# Binding a ferredoxin with a nanobody

This site on ferredoxin, a small electron carrier, poses a problem of mixed chemistry. Glycines, alanines and exposed backbone offer little to grip, while nonpolar side chains lie close to acidic ones. A binder has to cover the nonpolar surface without burying an unpaired charge.

Target sequence: MAYKILHDRNACIGCGACVAACDKFWSLKNGKSSLKGAKKVGINFELEVEDLGCNKDAAEVCPVNCIHIIDMKTGKKII

Starting nanobody: EVQLVESGGGLVQPGGSLRLSCAASGRIDSNYVMGWFRQAPGKGRELVASIVLRLDRTYYPDSVEGRFTISRDNAKRMVYLQMNSLRAEDTAVYYCAAFEVSRGTLLYEYWGQGTQVTVSS

Co-folded model of the target and the binder:
């Protein structure tokens, strides 16, 4: 898998921006964003993907910086 | 600085329609997420519509999808909420909000004063 997406759901304010940007991967559940198919790892929900798709847009529009993306080949934080 | 002023609230019968307006007094550009939230007495504030201006993409929760429509007029610095098929449970104070976001970081957060919508016979 090329990328890891991390979601700190506790920090999410439920503004719907990430779902608007990326409804393929994101939904709103119980007033907060939910990353489809993610597994809980510590405080984060994590998903590994081959292609980011719209997830970079989702992370960039999040007003509370609750979505992070790591390039798994380099280990570098994209966002 | 941006100031947001809502208008268009009022009393309406079940099944009726109402259009809320949100006037922005400052620059709103592509880095903004605009939203409508509502708060009924004794309840928390909940999202009813949002638009990501950079992407021209909208979101609605299931409770209002198909009934509410968010839209914008950039030239007039306006954001609207068209509410159709109104129900008693839509009774709330409706707030316009603007979030200026750069690369996932909130730069500024603005809220209007709210406008009351009452759906009652």
């Amino acid at each position: 898998m090329a990328y890891k997406i991390l979601h700190d759901r506790n920090a999410c304010i439920g503004c719907g921006a990430c779902v608007a940007a990326c409804d393929k991967f994101w939904s709103l559940k119980n007033g907060k964003s939910s990353l489809k198919g993610a597994k809980k790892v510590g405080i984060n929900f994590e998903l590994e993907v081959e292609d980011l798709g719209c997830n970079k847009d989702a992370a960039e529009v999040c007003p509370v910086n609750c979505i992070h993306i790591i390039d798994m080949k380099t280990g570098k934080k994209i966002i | 600085e941006v100031q947001l002023v809502e208008s268009g609230g009022g009393l309406v019968q079940p099944g009726g329609s109402l259009r809320l307006s949100c006037a922005a007094s400052g620059r709103i550009d592509s880095n903004y997420v605009m939203g409508w939230f509502r708060q009924a007495p004794g309840k928390g504030r909940e999202l009813v519509a949002s638009i990501v201006l950079r992407l021209d993409r909208t979101y609605y929760p299931d409770s209002v999808e198909g009934r509410f429509t968010i839209s914008r007029d950039n030239a007039k610095r306006m954001v609207y909420l068209q509410m159709n098929s109104l129900r008693a449970e839509d009774t709330a104070v409706y707030y316009c909000a603007a979030f200026e976001v750069s690369r996932g970081t909130l730069l500024y957060e603005y809220w209007g004063q709210g406008t009351q919508v009452t759906v009652s016979s």

Every structure and every effect on binding described here comes from computation, not experiment. Residues are numbered sequentially along each chain, not by an antibody scheme. Each round makes replacements in the working design, the best nanobody so far. Replaced residues always belong to the binder, and the residues they touch belong to the target.

## Round 1

Arg54→His and Tyr59→Gln both fall in CDR2. Arg54 forms salt bridges with Asp57 and Glu60, and Tyr59 rests against Val19, Ala20 and Leu28. Set against the working design, the variant is a much weaker predicted binder. It has no reliable pose. Losing a full positive charge or a nonpolar ring could each be responsible.

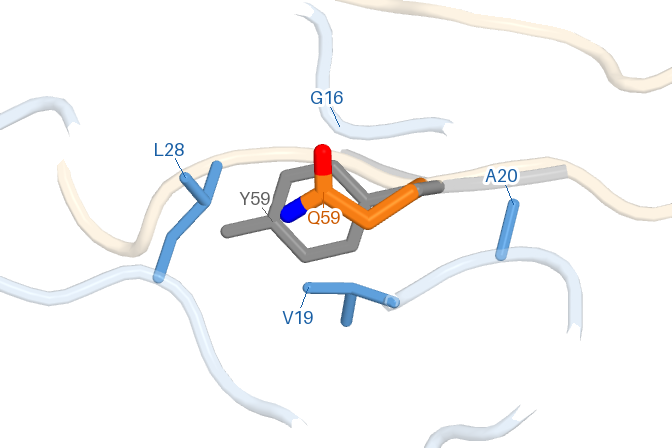
Tyr59→Gln near target Val19, Ala20 and Leu28, with the old side chain gray, the new one orange and target residues blue. The close-ups each come from a single predicted structure, whose polar contacts are dashed; the description keeps to bonds found in a majority of the models.

## Round 2

Leu55→Phe changes a CDR2 residue lying against Ala21 and Asp57, and Phe99→Asn changes a CDR3 residue that grazes Ile13, Cys15 and Pro63. The predicted verdict is an impaired binder. With no trustworthy pose, neither the added bulk at 55 nor the polarity at 99 can be singled out.

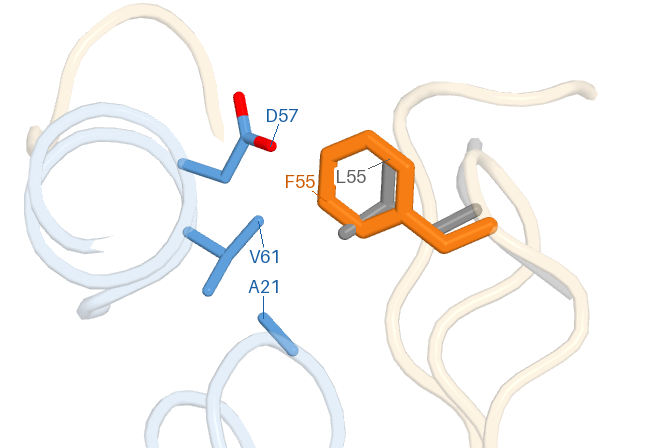
Leu55→Phe near target Ala21, Asp57 and Val61.

## Round 3

Arg57→Val comes with Thr58→Ser in CDR2. Arg57 packs against Ala20, hydrogen-bonds to its backbone and pairs with Asp23, while Thr58 only brushes Ala20. Together they raise predicted affinity, and both enter the working design.

Val57 keeps just the packing, and Ser58 remains peripheral. The binder's Phe99 settles onto Pro63, but its Arg54 loses Asp57 and its Gly104 loses a backbone bond to Glu60. These contacts do not readily explain the gain, although the Asp23 salt bridge appears dispensable.

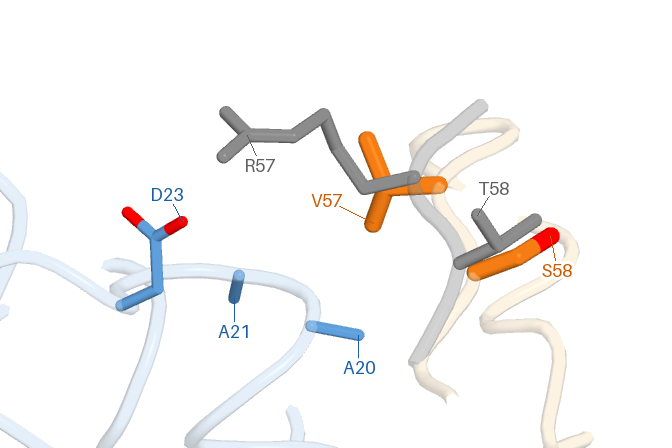
Arg57→Val and Thr58→Ser near target Ala20, Ala21 and Asp23.

## Round 4

Val57→Tyr alters the contact with Ala20, and Tyr59→Thr the one with Val19, Ala20 and Leu28. The variant is expected to bind far more weakly than the working design. No dependable pose emerges. Threonine may be too short to reach Leu28, or the new ring at 57 may crowd the helix.

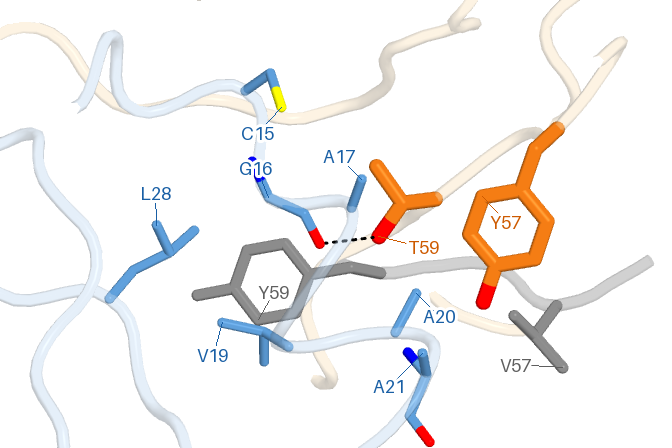
Val57→Tyr and Tyr59→Thr near target Val19, Ala20, Ala21 and Leu28.

## Round 5

Ser102→Pro replaces a CDR3 residue with no stable target contact. The computed verdict is a greatly improved binder, and the proline is carried forward. Pro102 packs against Pro63. Proline adds nonpolar surface and restricts the backbone, so it may both cover the target's ring and hold CDR3 in a useful shape.

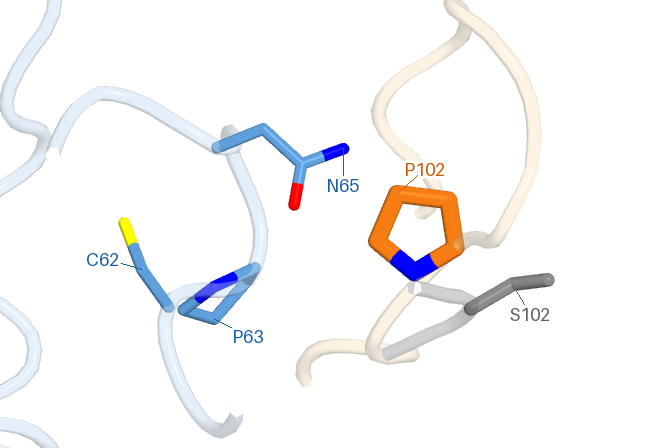
Ser102→Pro near target Cys62, Pro63 and Asn65.

## Round 6

Val52→Glu changes a CDR2 residue seated against Ala17 and Val61. It sharply lowers predicted affinity. The pose shifts, leaving Glu52 against Pro63, and the binder loses its contacts from Val33 to Ala17, Arg54 to Glu60 and Val57 to Ala20. A carboxylate is probably costly to bury on this nonpolar patch, especially near the target's acids.

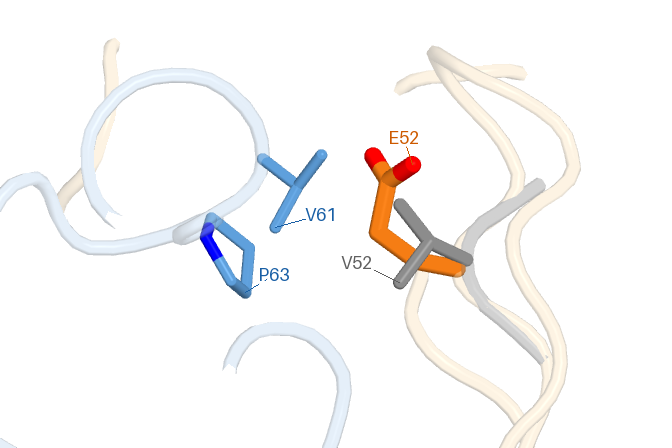
Val52→Glu near target Val61 and Pro63, with the two binders superposed.

## Round 7

Val57→Ile and Pro102→Val replace residues touching Ala20 and Pro63, respectively. The variant is modelled as about equal in binding to the working design, which stays unchanged. Ile57 reaches both Ala20 and Ala21, and Val102 hydrogen-bonds to Asn65 through its backbone. Proline may not be the only workable residue at 102, though one replacement could be offsetting the other.

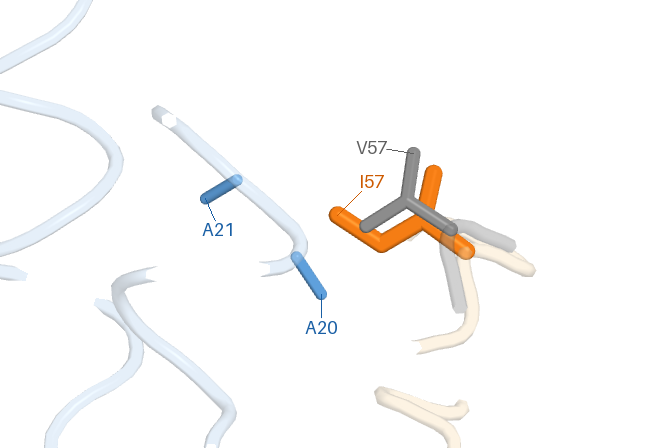
Val57→Ile near target Ala20 and Ala21.

## Round 8

Ser58→Phe enlarges a residue that just skims Ala20. The predicted verdict is an essentially equivalent binder, so serine stays. Phe58 makes no more than the same glancing contact, suggesting that this side chain points away from the interface.

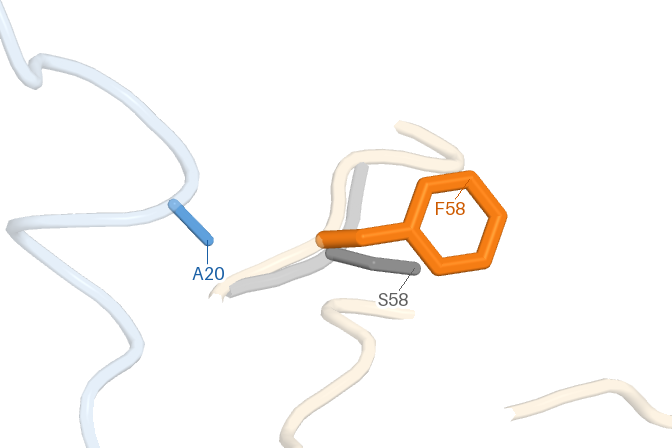
Ser58→Phe near target Ala20.

## Round 9

Pro102→Gln replaces the ring that lies against Pro63. Predicted affinity falls steeply. Gln102 finds no lasting contact. Elsewhere the binder's Arg54 regains Asp57, but its Leu47, Leu55 and Phe99 lose packing on Leu28, Val61 and Cys15, respectively. Like the original serine, glutamine is polar and less constrained, which suggests that position 102 benefits from a compact, nonpolar residue that stiffens the loop.

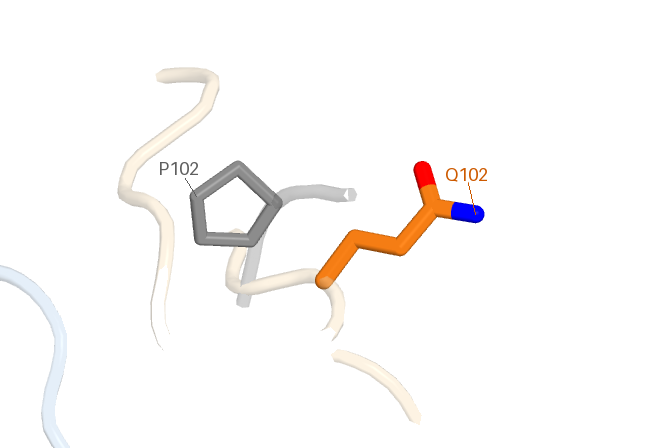
Pro102→Gln, with the two binders superposed and no target residue near enough to draw.

## Round 10

Tyr59→Asn and Phe99→Tyr change two rings, the first covering Val19, Ala20 and Leu28, the second now covering Ile13, Cys15 and Pro63. Against the working design, this is a far weaker predicted binder. Its pose is unresolved. Both replacements put polar groups where nonpolar surface was. Every variant so far with a smaller polar residue at 59 has fared badly, though each carries a second replacement.

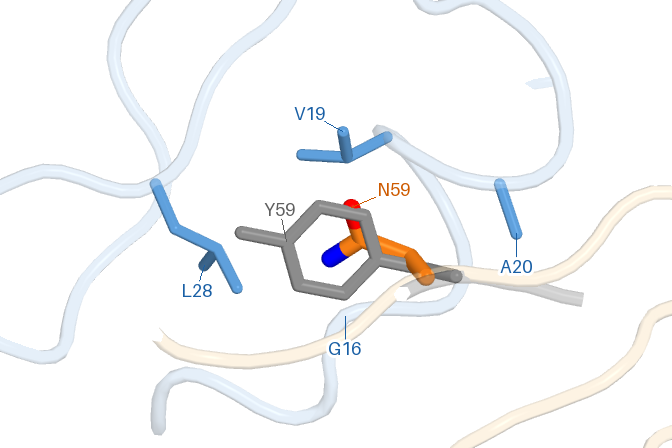
Tyr59→Asn near target Gly16, Val19, Ala20 and Leu28.

## Round 11

Leu55→Phe returns, this time with Glu100→Val in CDR3. Leu55 now touches Asp57 and Val61, and Glu100 grazes Pro63. The modelled verdict is an impaired binder. Phe55 keeps only Val61, and Val100 has no stable contact. The binder also loses the Arg54 salt bridge to Glu60 and the packing of Val101 on Val61 and Pro102 on Pro63. Phenylalanine may fit poorly at 55, but it is never tested alone.

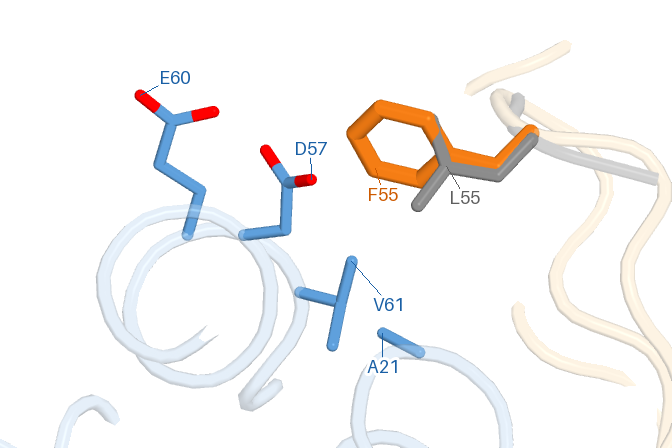
Leu55→Phe near target Ala21, Asp57, Glu60 and Val61.

## Round 12

Val33→Tyr changes a CDR1 contact with Ala17, and Pro102→Ala changes the contact with Pro63. The pair greatly lowers expected affinity. The pose moves, Tyr33 lands on Ile13 and Cys15, and Ala102 makes no persistent contact. The binder's Val52, Arg54 and Val57 lose Val61, Glu60 and Ala20, respectively. Tyrosine may wedge the surfaces apart, and losing the proline may add to the cost.

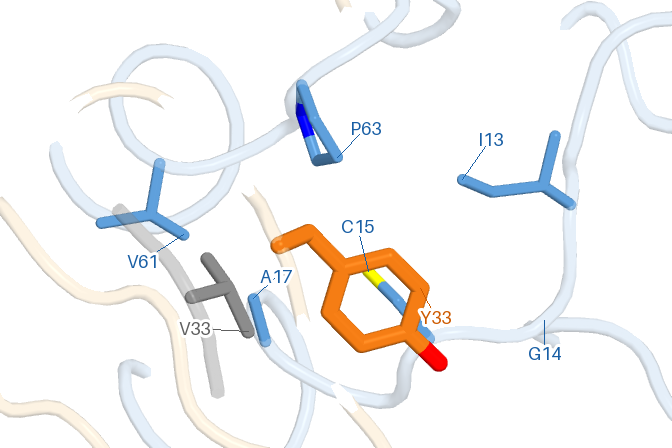
Val33→Tyr near target Ile13, Cys15, Ala17 and Pro63.

## Round 13

Ser50→His replaces a CDR2 residue that hydrogen-bonds to the backbone of Cys15. The variant is predicted to be a much weaker binder than the working design. No credible pose is found. A small hydroxyl can approach exposed backbone closely, and an imidazole ring probably lacks the room to do so.

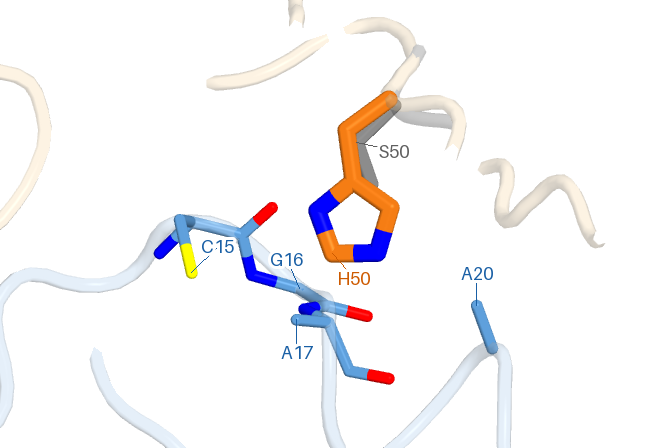
Ser50→His, overlaid on the earlier pose, near target Cys15, Gly16, Ala17 and Ala20.

## Round 14

Phe99→Gln and Leu107→Ile both lie in CDR3. The old residues share Ile13 and Pro63, with Phe99 also touching Cys15 and Leu107 also touching Val64. The computed verdict is a severely impaired binder. Gln99 loses Cys15, and Ile107 keeps only Val64. A polar amide and a side chain that branches earlier probably cover this nonpolar surface less well, though their effects cannot be separated.

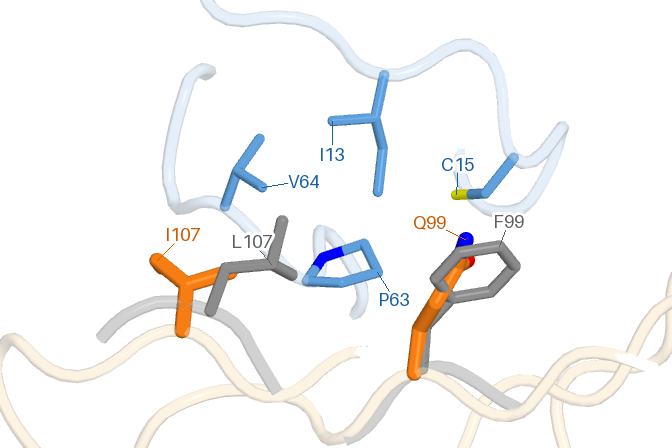
Phe99→Gln and Leu107→Ile near target Ile13, Cys15, Pro63 and Val64.

## Round 15

Val57→Arg restores the original residue beside Ala20, and Tyr59→Met replaces the ring on Val19, Ala20 and Leu28. The combination raises predicted affinity and becomes the working design.

Met59 keeps all of the tyrosine's partners and adds Gly16. Arg57 packs on Ala20 and recovers the bond to its backbone, without the Asp23 salt bridge. The binder's Ser50 and Leu55 gain Gly16 and Ala21, respectively. Flexible, nonpolar methionine may mold well to this surface, but the credit belongs to the pair.

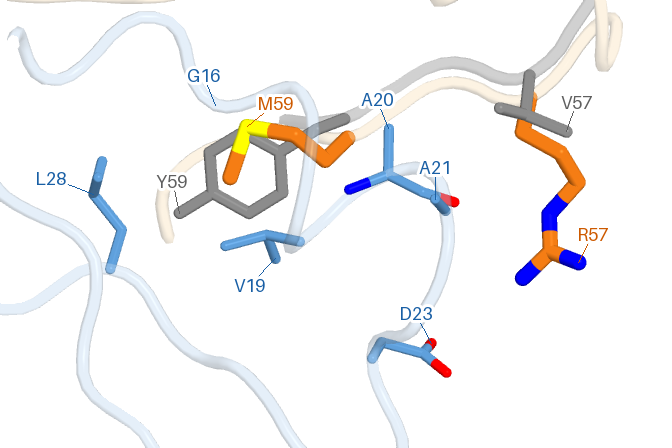
Val57→Arg and Tyr59→Met near target Gly16, Val19, Ala20, Asp23 and Leu28.

## Round 16

Arg103→Glu reverses a CDR3 charge that has no regular partner, and Leu107→Gly removes the side chain covering Ile13, Pro63 and Val64. The variant is expected to bind far less well than the working design. Glu103 has no partner either, and Gly107 hardly reaches Ile13 and Pro63. The binder's Arg57 moves to Ala21 and Asp23, and its Ser50 loses the bond to Cys15. Lost packing is a likely cause, though repulsion from the acidic target may contribute.

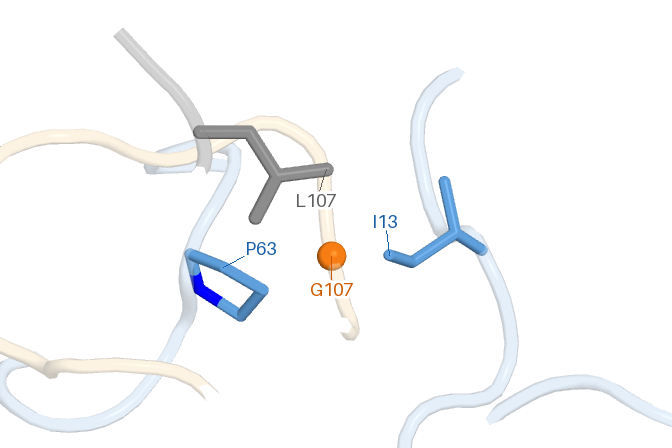
Leu107→Gly near target Ile13 and Pro63, with the two binders superposed.

## Round 17

Leu55→Ile changes the residue now against Ala21 and Asp57, and Phe99→Met the one against Ile13, Cys15 and Pro63. The predicted verdict is an impaired binder. Ile55 keeps only Ala21, Met99 retains the phenylalanine's partners, and the binder's Ser50 loses Gly16. Both new residues are nonpolar, so shape seems to matter at one or both positions.

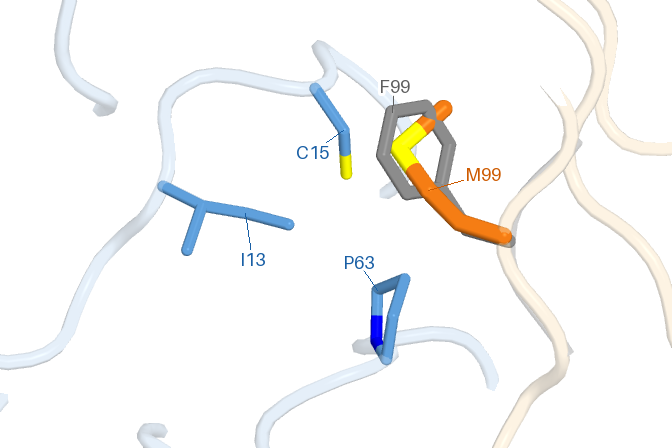
Phe99→Met near target Ile13, Cys15 and Pro63.

## The final design

The best design is the one from round 15. It differs from the start by Thr58→Ser, Tyr59→Met and Ser102→Pro, has a confidently modelled interface and is predicted to bind far better. Only the proline's benefit is shown in isolation, and its contact with Pro63 is not a steady feature of the final model, which hints that loop shape matters.

Final sequence: EVQLVESGGGLVQPGGSLRLSCAASGRIDSNYVMGWFRQAPGKGRELVASIVLRLDRSMYPDSVEGRFTISRDNAKRMVYLQMNSLRAEDTAVYYCAAFEVPRGTLLYEYWGQGTQVTVSS

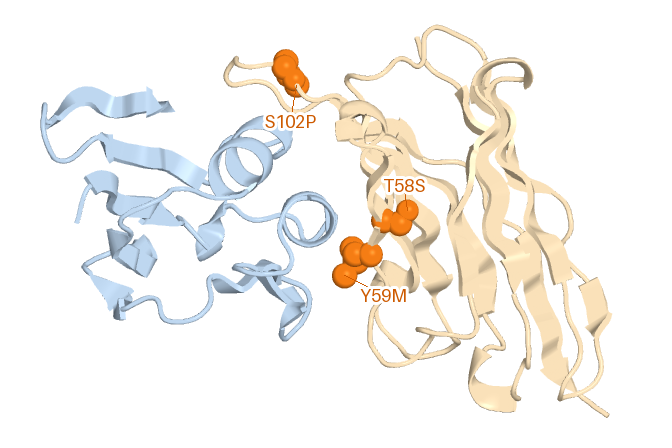
The final complex, with the target pale blue, the binder pale orange and the side chains that differ from the start as orange spheres.

## What this target wants

The predictions favor close nonpolar packing, with a few well-placed polar contacts. The binder's Val33 and Val52 sit on the target's Ala17, its Val52 and Val101 on Val61, and its Leu47 on Cys15, while its small Ser50 bonds to the Cys15 backbone. Binder position 59 suits a large side chain, methionine or tyrosine, that spans the target's Val19, Ala20 and Leu28.

In CDR3, the models favor Phe99 and Leu107 over the target's Ile13 and Pro63, with proline at 102. In CDR2, they favor keeping Leu55 and the positive Arg54, which faces the target's Asp57 and Glu60. Binder position 57 accommodates arginine, valine or isoleucine, and 58 appears permissive.

The clearest things to avoid are histidine at 50, glutamate at 52 and glutamine at 102, each of which is predicted to weaken binding greatly on its own. Paired replacements also argue, less firmly, against bulk at 33 or 55, smaller polar residues at 59, and changes to 99 or 107.